The target is a zinc finger CDGSH-type domain-containing protein from Bacteroidota.

Target sequence: MSKTKLTINDNGSVKIEGDFEIVDKQGNAYGLQGRTVLSICRCGLSNNKPFCDGSHRGHFEHEAVAFDLPPKKV

Starting antibody Fv, numbered sequentially along each chain: VH: QVQLQQWGAGLLKPSETLSLTCAVYGGSSSKDYVSWIRQPPGKGLEWIGEINRSGNTNYNPSLKSRVTMSVDTSKNQFSLKVSSVTAADTAVYFCARFNYETLSSGVWGKGTTVTVSS VL: QSVLTQPPSASGTPGQRVSISCSGSSSLIELSLVWWYQQLPGTAPKLLIFKNDQRPSGVPDRFSGSKSGTSASLAISGLRSEDEADYYCAAYDVNDEVEVFGTGTKVTVL

Predicted complex (target, then binder):
Amino acid sequence: MSKTKLTINDNGSVKIEGDFEIVDKQGNAYGLQGRTVLSICRCGLSNNKPFCDGSHRGHFEHEAVAFDLPPKKV
Amino acid sequence: QVQLQQWGAGLLKPSETLSLTCAVYGGSSSKDYVSWIRQPPGKGLEWIGEINRSGNTNYNPSLKSRVTMSVDTSKNQFSLKVSSVTAADTAVYFCARFNYETLSSGVWGKGTTVTVSS
Amino acid sequence: QSVLTQPPSASGTPGQRVSISCSGSSSLIELSLVWWYQQLPGTAPKLLIFKNDQRPSGVPDRFSGSKSGTSASLAISGLRSEDEADYYCAAYDVNDEVEVFGTGTKVTVL
Repeated sequence: MSKTKLTINDNGSVKIEGDFEIVDKQGNAYGLQGRTVLSICRCGLSNNKPFCDGSHRGHFEHEAVAFDLPPKKV
Repeated sequence: QVQLQQWGAGLLKPSETLSLTCAVYGGSSSKDYVSWIRQPPGKGLEWIGEINRSGNTNYNPSLKSRVTMSVDTSKNQFSLKVSSVTAADTAVYFCARFNYETLSSGVWGKGTTVTVSS
Repeated sequence: QSVLTQPPSASGTPGQRVSISCSGSSSLIELSLVWWYQQLPGTAPKLLIFKNDQRPSGVPDRFSGSKSGTSASLAISGLRSEDEADYYCAAYDVNDEVEVFGTGTKVTVL
């Protein structure tokens, strides 16, 4: 099984590819209607939240360069 | 009032590099975001890509290997280069300034005709 | 390849209503926003409709846009001879992050 892939786009959305479930705060699933590729809003401006509708364009700036989080300790 | 002026070489030979410039006047220069669009003779519009003042670019995947966009922030000038041109690159080339309210190319230049000889 | 498909032509007589369809993928139309541009002969395109159904200042209300499912539509009511032009839909593919123009529709006023 290949991992579900999340891509953080510059100035834009999170693209999700694979087999996944998206749930609200109460754990209820969003109806994906069989989609295996979706984009999640990061800008807060989408009229279809949490899904991207392109409203981020020109309103959101972020250069996404991967880095390591601090090690987890107990 | 936002206005765009464009210029660059109009006649090229195959394998040369197309180079065009677009100057943006009369807008908020810190918010300028420019797209390049081309139209072959008698054909439709093709989005080439876009660039903001920070130099962040987004290119049409079909052209990405040959396209470079840049910005000169001191002159508020946006440049397009297309390498290794062929007759298929013959077109009118437009620059357009992004309008943040409409989320679209709101003001367009008049276009620059580029002909690649056969 | 993301494509927005339009009929190649449409025609009407003065005063009639003409509609132009634009079909594409879910990421181009259903989940995204649609724009329409008018291109008069020999000129640059001009924004006609933005965000599916909104008109910029200066565009007459006889131009209207709508969207349903994976199809968008531009309607021109009260057709006039000056409406003879090429019309392009456009959309931003929210998954591939590219702008796509439609194949274009030539409107002829008979």

All structures and outcomes here are computed rather than measured, and real binding may differ.

The predicted outcome of VH Asn56Tyr + VL Tyr92Asp + VL Val94Ile is a large loss of binding. In the starting design, which is the first baseline, VH Asn56 hydrogen-bonds to target Asp10 and Asn11, while VL Tyr92 and Val94 cover much of the target loop from Cys52 to Arg57. The mutant cannot be placed reliably, so its contacts are unknown and the cause stays open.

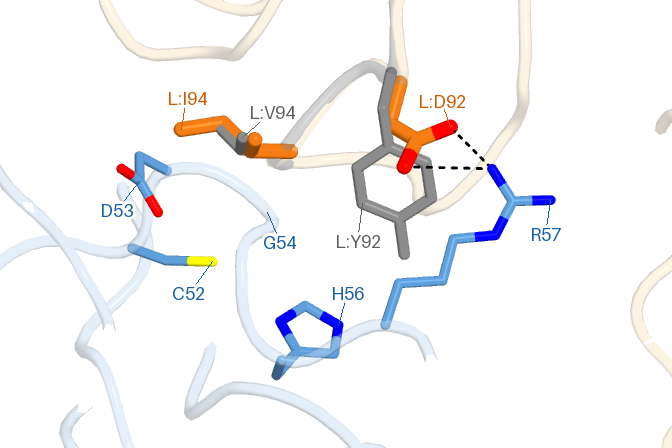
VL Val94Ile + VL Tyr92Asp, with old side chains in gray, new ones in orange, and target Cys52, Asp53, Gly54, His56 and Arg57 in blue. In every panel, a dashed line is a polar contact in that particular model; the description keeps to bonds found in a majority of the models.

Status of VH Asn52Asp + VH Tyr100Phe + VL Leu31Gly: predicted affinity falls far below the baseline. Beforehand, VH Tyr100 rests on target Gly58, while VH Asn52 and VL Leu31 only graze the target. No dependable complex emerges to explain the drop.

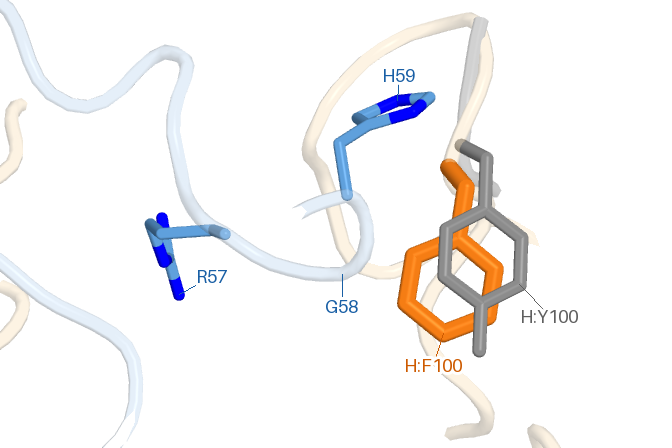
VH Tyr100Phe beside target Arg57, Gly58 and His59.

The modelled interaction between the target and the VH Ser54Arg + VH Asn56Ser + VH Tyr100Phe mutant is essentially unaffected. VH Arg54 forms a salt bridge with target Glu61, while VH Ser56 keeps the hydrogen bond to target Asn11 but lets go of Asp10. VH Phe100 preserves the packing on target Gly58 and the backbone bond to His59, so neither seems to need the hydroxyl. The baseline stays.

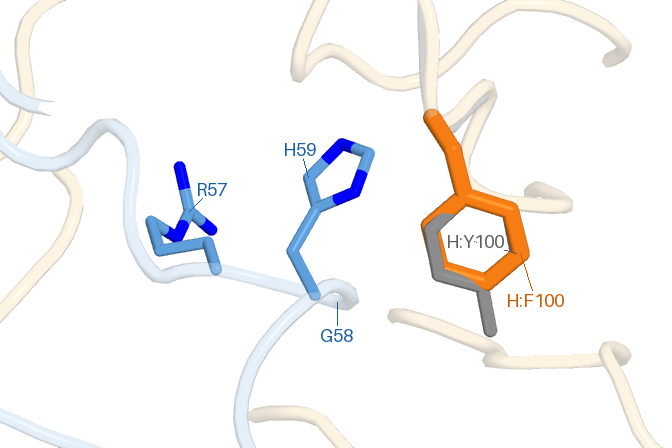
VH Tyr100Phe with the target stretch from Arg57 to His59.

The expectation is that VH Asn56Ser + VH Ser104Ala + VL Leu31Phe leaves binding about the same. VL Phe31 lies against target Arg35, Leu38 and Phe51, where leucine made only glancing contact. VH Ser56 again gives up target Asp10, and VH residue 104 has no lasting contact. The added packing brings no net gain here, and the mutant is not kept.

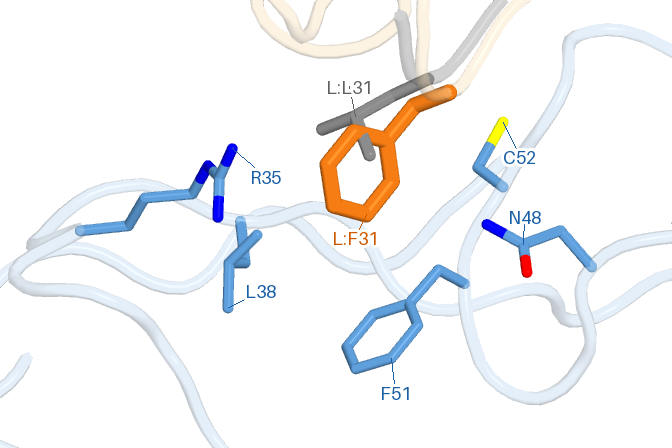
VL Leu31Phe among target Arg35, Leu38, Asn48, Phe51 and Cys52.

In comparison to the baseline, the binder carrying VH Asn56Ser + VL Ser32Gly + VL Tyr92Phe shows a gain in predicted affinity. VL Phe92 stays on target Arg57 but loses the tyrosine's packing on Gly54 and His56. VH Ser56 retains only target Asn11, and VL Gly32, like serine, skims target Asp53. Elsewhere, VL Glu97 gains a hydrogen bond to target Ser13. The mutated residues' own contacts do not explain the gain, though the VL loops may settle differently. This mutant becomes the baseline.

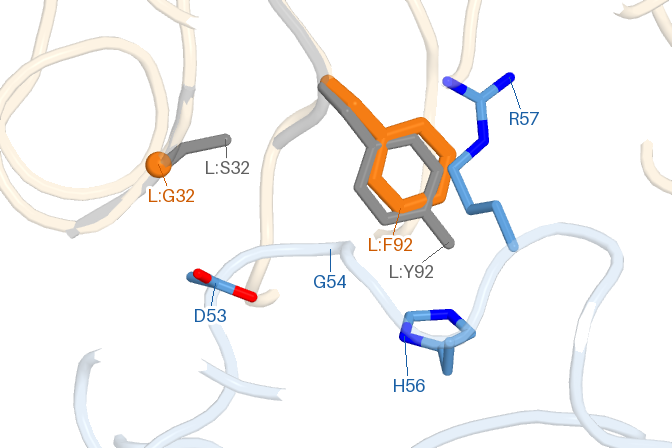
VL Tyr92Phe + VL Ser32Gly near target Asp53, Gly54, His56 and Arg57.

The computed outcome of VH Ser29Phe + VH Gly106Asp + VL Glu99Asp is no real change in binding. Although shorter, VL Asp99 keeps the salt bridge with target Arg57, and neither VH site engages the target before or after. VH Leu103 adds packing on target Arg57, as does VL Phe92 on target Gly54 and His56, but the baseline stands.

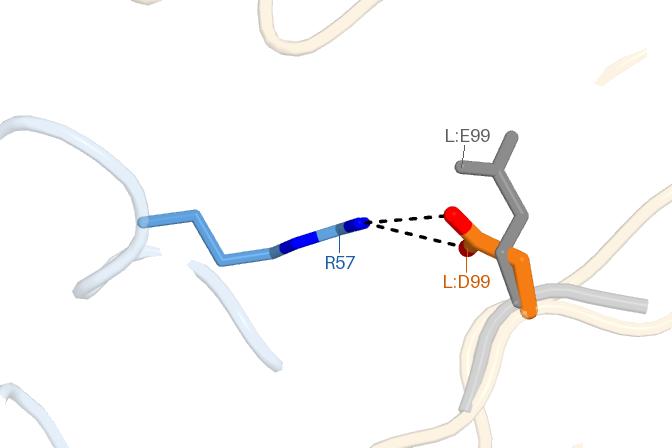
VL Glu99Asp next to target Arg57.

Status of VH Tyr33Ile + VH Ser56Asn + VL Asn95Arg: predicted affinity is diminished versus the baseline. VL Asn95 makes a backbone hydrogen bond to target Lys15 and also bonds to Ser39, whereas arginine keeps only the packing on Val37. VH Ile33 scarcely reaches target Gly58, where the tyrosine rested. Restoring the bond from VH Asn56 to target Asp10 apparently cannot make up for these losses.

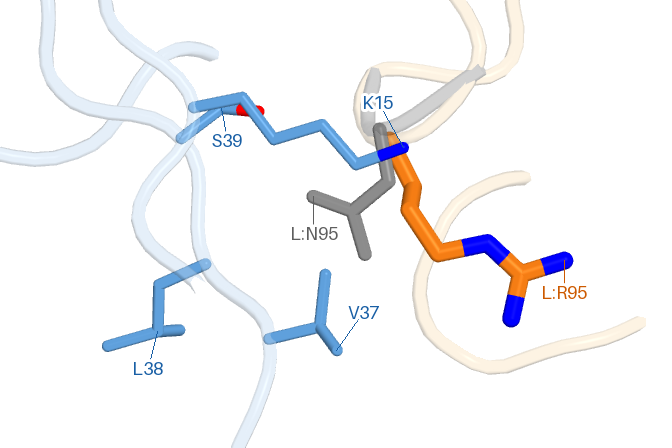
VL Asn95Arg with target Lys15, Val37, Leu38 and Ser39.

The modelled interaction between the target and the VH Tyr100Phe + VL Glu30Ala + VL Asn95Phe mutant suffers badly. VL Ala30 has no charge to maintain the salt bridge with target Arg35, and VL Phe95 leans on target Val37 and Leu38 without asparagine's hydrogen bonds. VH Phe100 loses packing on target His59 but keeps its backbone bond, so the polar losses in VL seem the likelier cause.

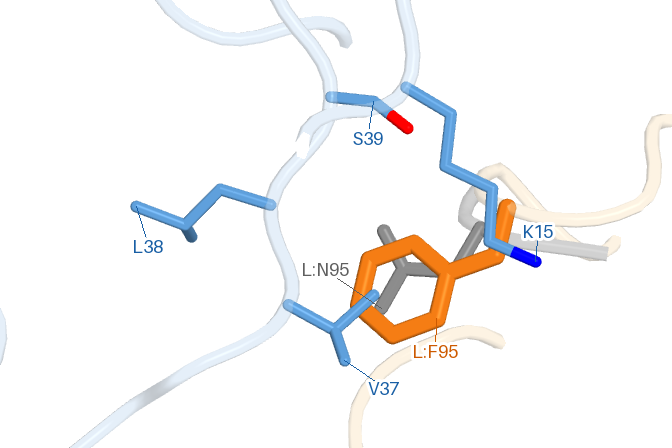
VL Asn95Phe beside target Lys15, Val37, Leu38 and Ser39.

The prediction is that VH Lys31Arg + VH Tyr100Phe + VL Glu99Arg weakens binding. VL Arg99 puts a positive charge beside target Arg57, where glutamate made a salt bridge. That repulsion plausibly outweighs a new hydrogen bond from VH Arg31 to the backbone of target Gly58. VH Phe100 behaves as in the previous mutant.

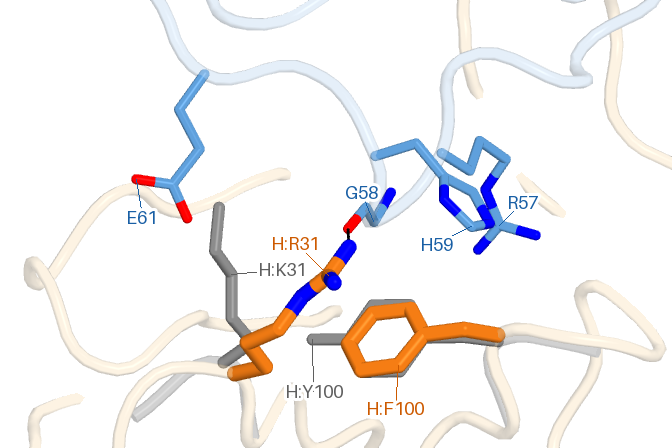
VH Tyr100Phe + VH Lys31Arg near target Arg57, Gly58, His59 and Glu61.

Compared with the baseline, the binder carrying VH Tyr33Asn + VL Gly32Val + VL Phe92His shows a loss of predicted affinity. VH Asn33 leaves target Gly58, while VL His92 remains on target Arg57. VL Val32 and its neighbour Leu33 now press on target Asp53, but hydrogen bonds from other VL residues to target Arg35, Lys15 and Asn9 disappear. Filling the space left by glycine may shift the loops at the expense of those bonds.

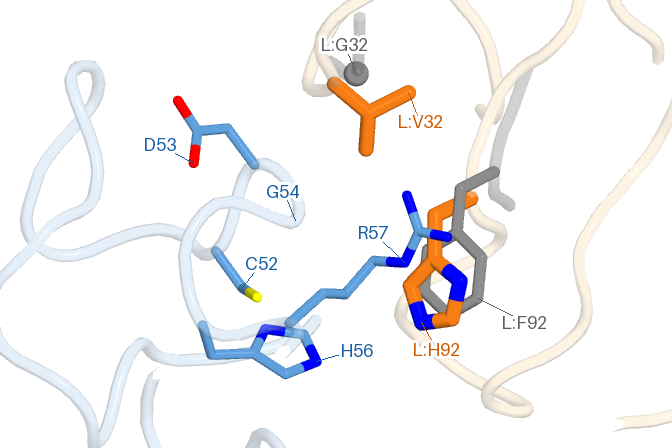
VL Phe92His + VL Gly32Val with target Cys52, Asp53, Gly54, His56 and Arg57.

The predicted outcome of VL Leu31Phe + VL Leu33Ile + VL Glu99Asp is a gain in binding. VL Phe31 extends leucine's contact with target Arg35 to Leu38 and Phe51, VL Ile33 sits against target Asp53, which leucine only brushed, and VL Asp99 keeps the bridge to target Arg57. Fuller packing is a reasonable explanation, although Leu31Phe and Glu99Asp each appeared earlier without net benefit, so either Leu33Ile or the combination may matter. All three enter the baseline, in which VH Lys31 takes over from VH Tyr33 against target Gly58.

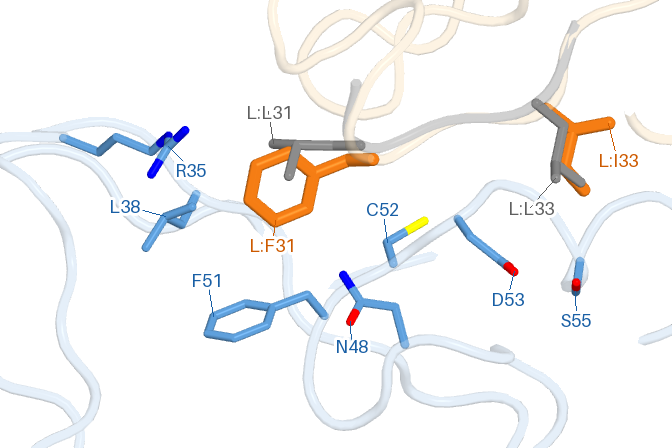
VL Leu31Phe + VL Leu33Ile among target residues including Arg35, Leu38, Phe51 and Asp53.

Status of VH Glu50Asp + VH Phe98Thr + VL Asn95Val: computed affinity is sharply diminished. VH Asp50 still pairs with target Arg57, but the small VH Thr98 cannot replace the ring that lay against that arginine. VL Val95 touches target Lys15, Val37 and Leu38 without hydrogen bonding, and VH Tyr100 loses its backbone bond to target His59. Keeping the charge pair appears insufficient when these other contacts go.

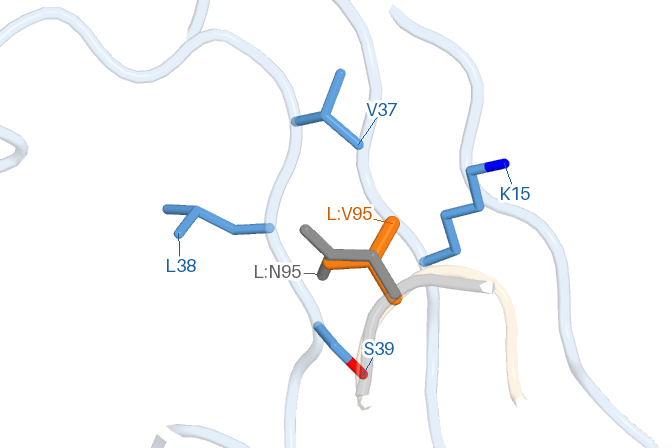
VL Asn95Val near target Lys15, Val37, Leu38 and Ser39.

The predicted interaction between the target and the VH Asp32Tyr + VH Ser104Ala + VL Val98Ser mutant suffers. None of these positions makes lasting contact with the target before or after. VH Lys31 does come off target Gly58, perhaps because its neighbour changes, but the contacts otherwise offer no explanation.

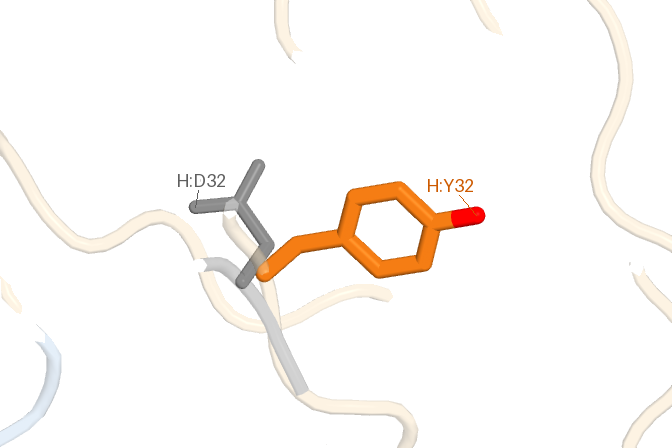
VH Asp32Tyr, with no target residue close enough to draw.

The expectation is that VH Lys31Ser + VL Phe31Tyr + VL Asn95Phe greatly weakens binding. In the baseline, VH Lys31 meets target Gly58, VL Phe31 covers the patch around target Leu38, and VL Asn95 bonds to target Lys15 and Ser39. The mutant has no trustworthy placement, though the result agrees with the earlier mutant containing VL Asn95Phe.

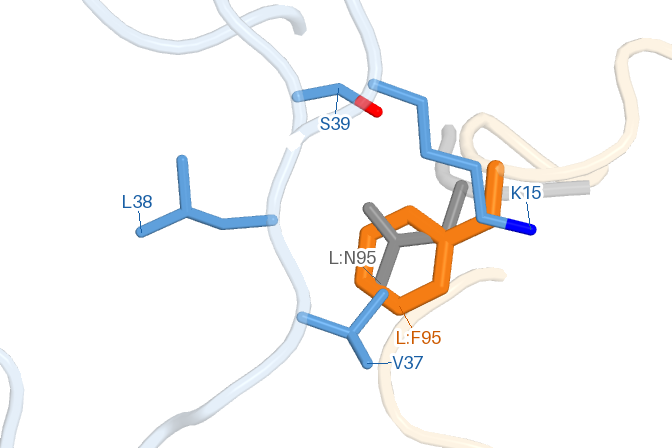
VL Asn95Phe with target Lys15 and Val37 through Ser39.

In comparison to the baseline, the binder carrying VH Glu50Ser + VH Tyr100Glu + VL Asn95Glu shows a large loss of predicted affinity. VH Ser50 gives up the salt bridge with target Arg57. VH Glu100 holds on to target His59 but not Gly58, and VL Glu95 touches target Val37 without asparagine's hydrogen bonds. Any of these losses could contribute.

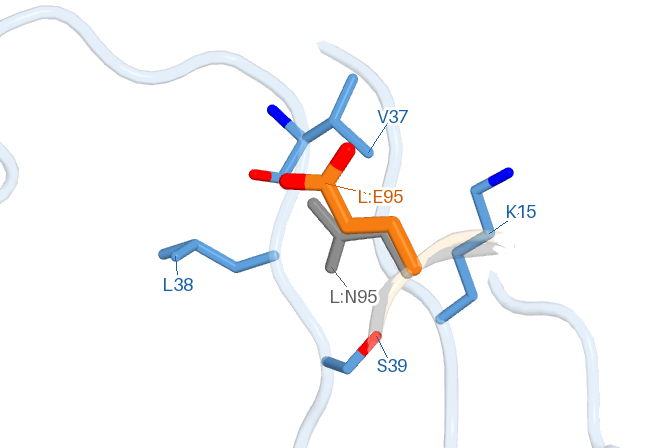
VL Asn95Glu beside target Lys15, Val37, Leu38 and Ser39.

The computed outcome of VH Phe98Ile + VH Leu103Arg + VL Val94Trp is a severe loss of binding. In the baseline, VH Phe98 contacts target Arg57, VH Leu103 meets target Ser55, and VL Val94 fits against target Cys52 and Asp53. Both mutants that enlarge VL Val94 lack a reliable bound structure, which hints at limited room, but neither isolates that change.

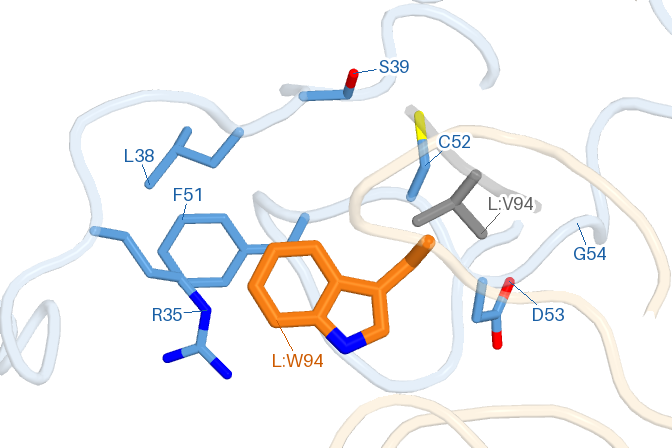
VL Val94Trp among target residues including Leu38, Ser39, Cys52 and Asp53.

Status of VH Val34Trp + VH Ser54Arg + VH Gly106Asp: predicted affinity is improved over the baseline. The long, positive VH Arg54 lies along target Glu61 and forms a salt bridge with it, where serine had no lasting contact. VH residues 34 and 106 remain off the target. The bridge may help, but it also formed in an earlier mutant with no net gain, so an indirect effect of the other mutations is possible. All three are kept.

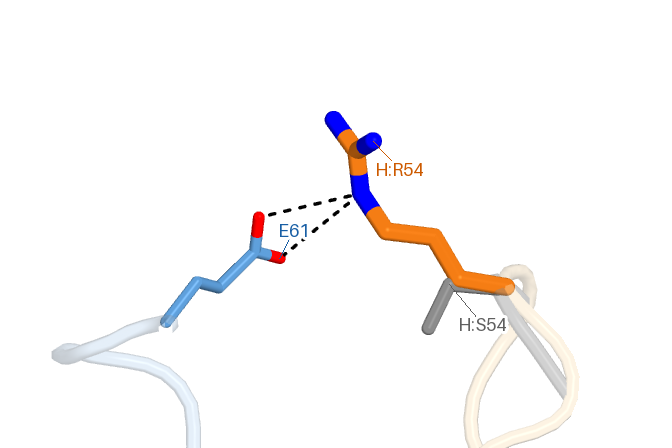
VH Ser54Arg next to target Glu61.

This last mutant is the best design overall, with predicted binding far better than at the start. It carries Val34Trp + Ser54Arg + Asn56Ser + Gly106Asp in VH and Leu31Phe + Ser32Gly + Leu33Ile + Tyr92Phe + Glu99Asp in VL, and its interface is modelled with confidence.

Final sequence: VH: QVQLQQWGAGLLKPSETLSLTCAVYGGSSSKDYWSWIRQPPGKGLEWIGEINRRGSTNYNPSLKSRVTMSVDTSKNQFSLKVSSVTAADTAVYFCARFNYETLSSDVWGKGTTVTVSS VL: QSVLTQPPSASGTPGQRVSISCSGSSSLIEFGIVWWYQQLPGTAPKLLIFKNDQRPSGVPDRFSGSKSGTSASLAISGLRSEDEADYYCAAFDVNDEVDVFGTGTKVTVL

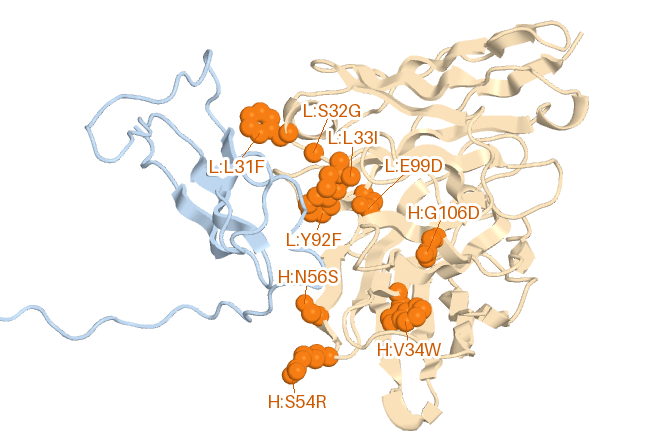
The final complex, with the target in pale blue, the binder in pale orange and the side chains that differ from the start as orange spheres.

The predictions favor a binder that surrounds target Arg57 with acids (VH Glu50, and Asp or Glu at VL 99) and nonpolar side chains (VH Phe98, VH Leu103 and VL Phe92). Along the target strands, they favor compact VL Val94 and hydrogen-bonding VL Asn95, with VL Asp96 paired to target Lys15. Around target Arg35, the preferred arrangement combines the charge of VL Glu30 with the ring of VL Phe31, followed by a small Gly32 and by Ile33 on target Asp53. An aromatic residue at VH 100 covers target Gly58, a small polar one at VH 56 bonds to target Asn11, and arginine at VH 54 reaches target Glu61.

The predictions disfavor a positive charge at VL 99, loss of the acid at VH 50 or VL 30, loss of the ring at VH 33 or VH 98, Asp or His at VL 92, and extra bulk at VL 94. Every mutant that replaces VL Asn95, whether with Arg, Phe, Val or Glu, is predicted to bind more weakly. Because the mutations always come in groups, these preferences are inferences from combinations.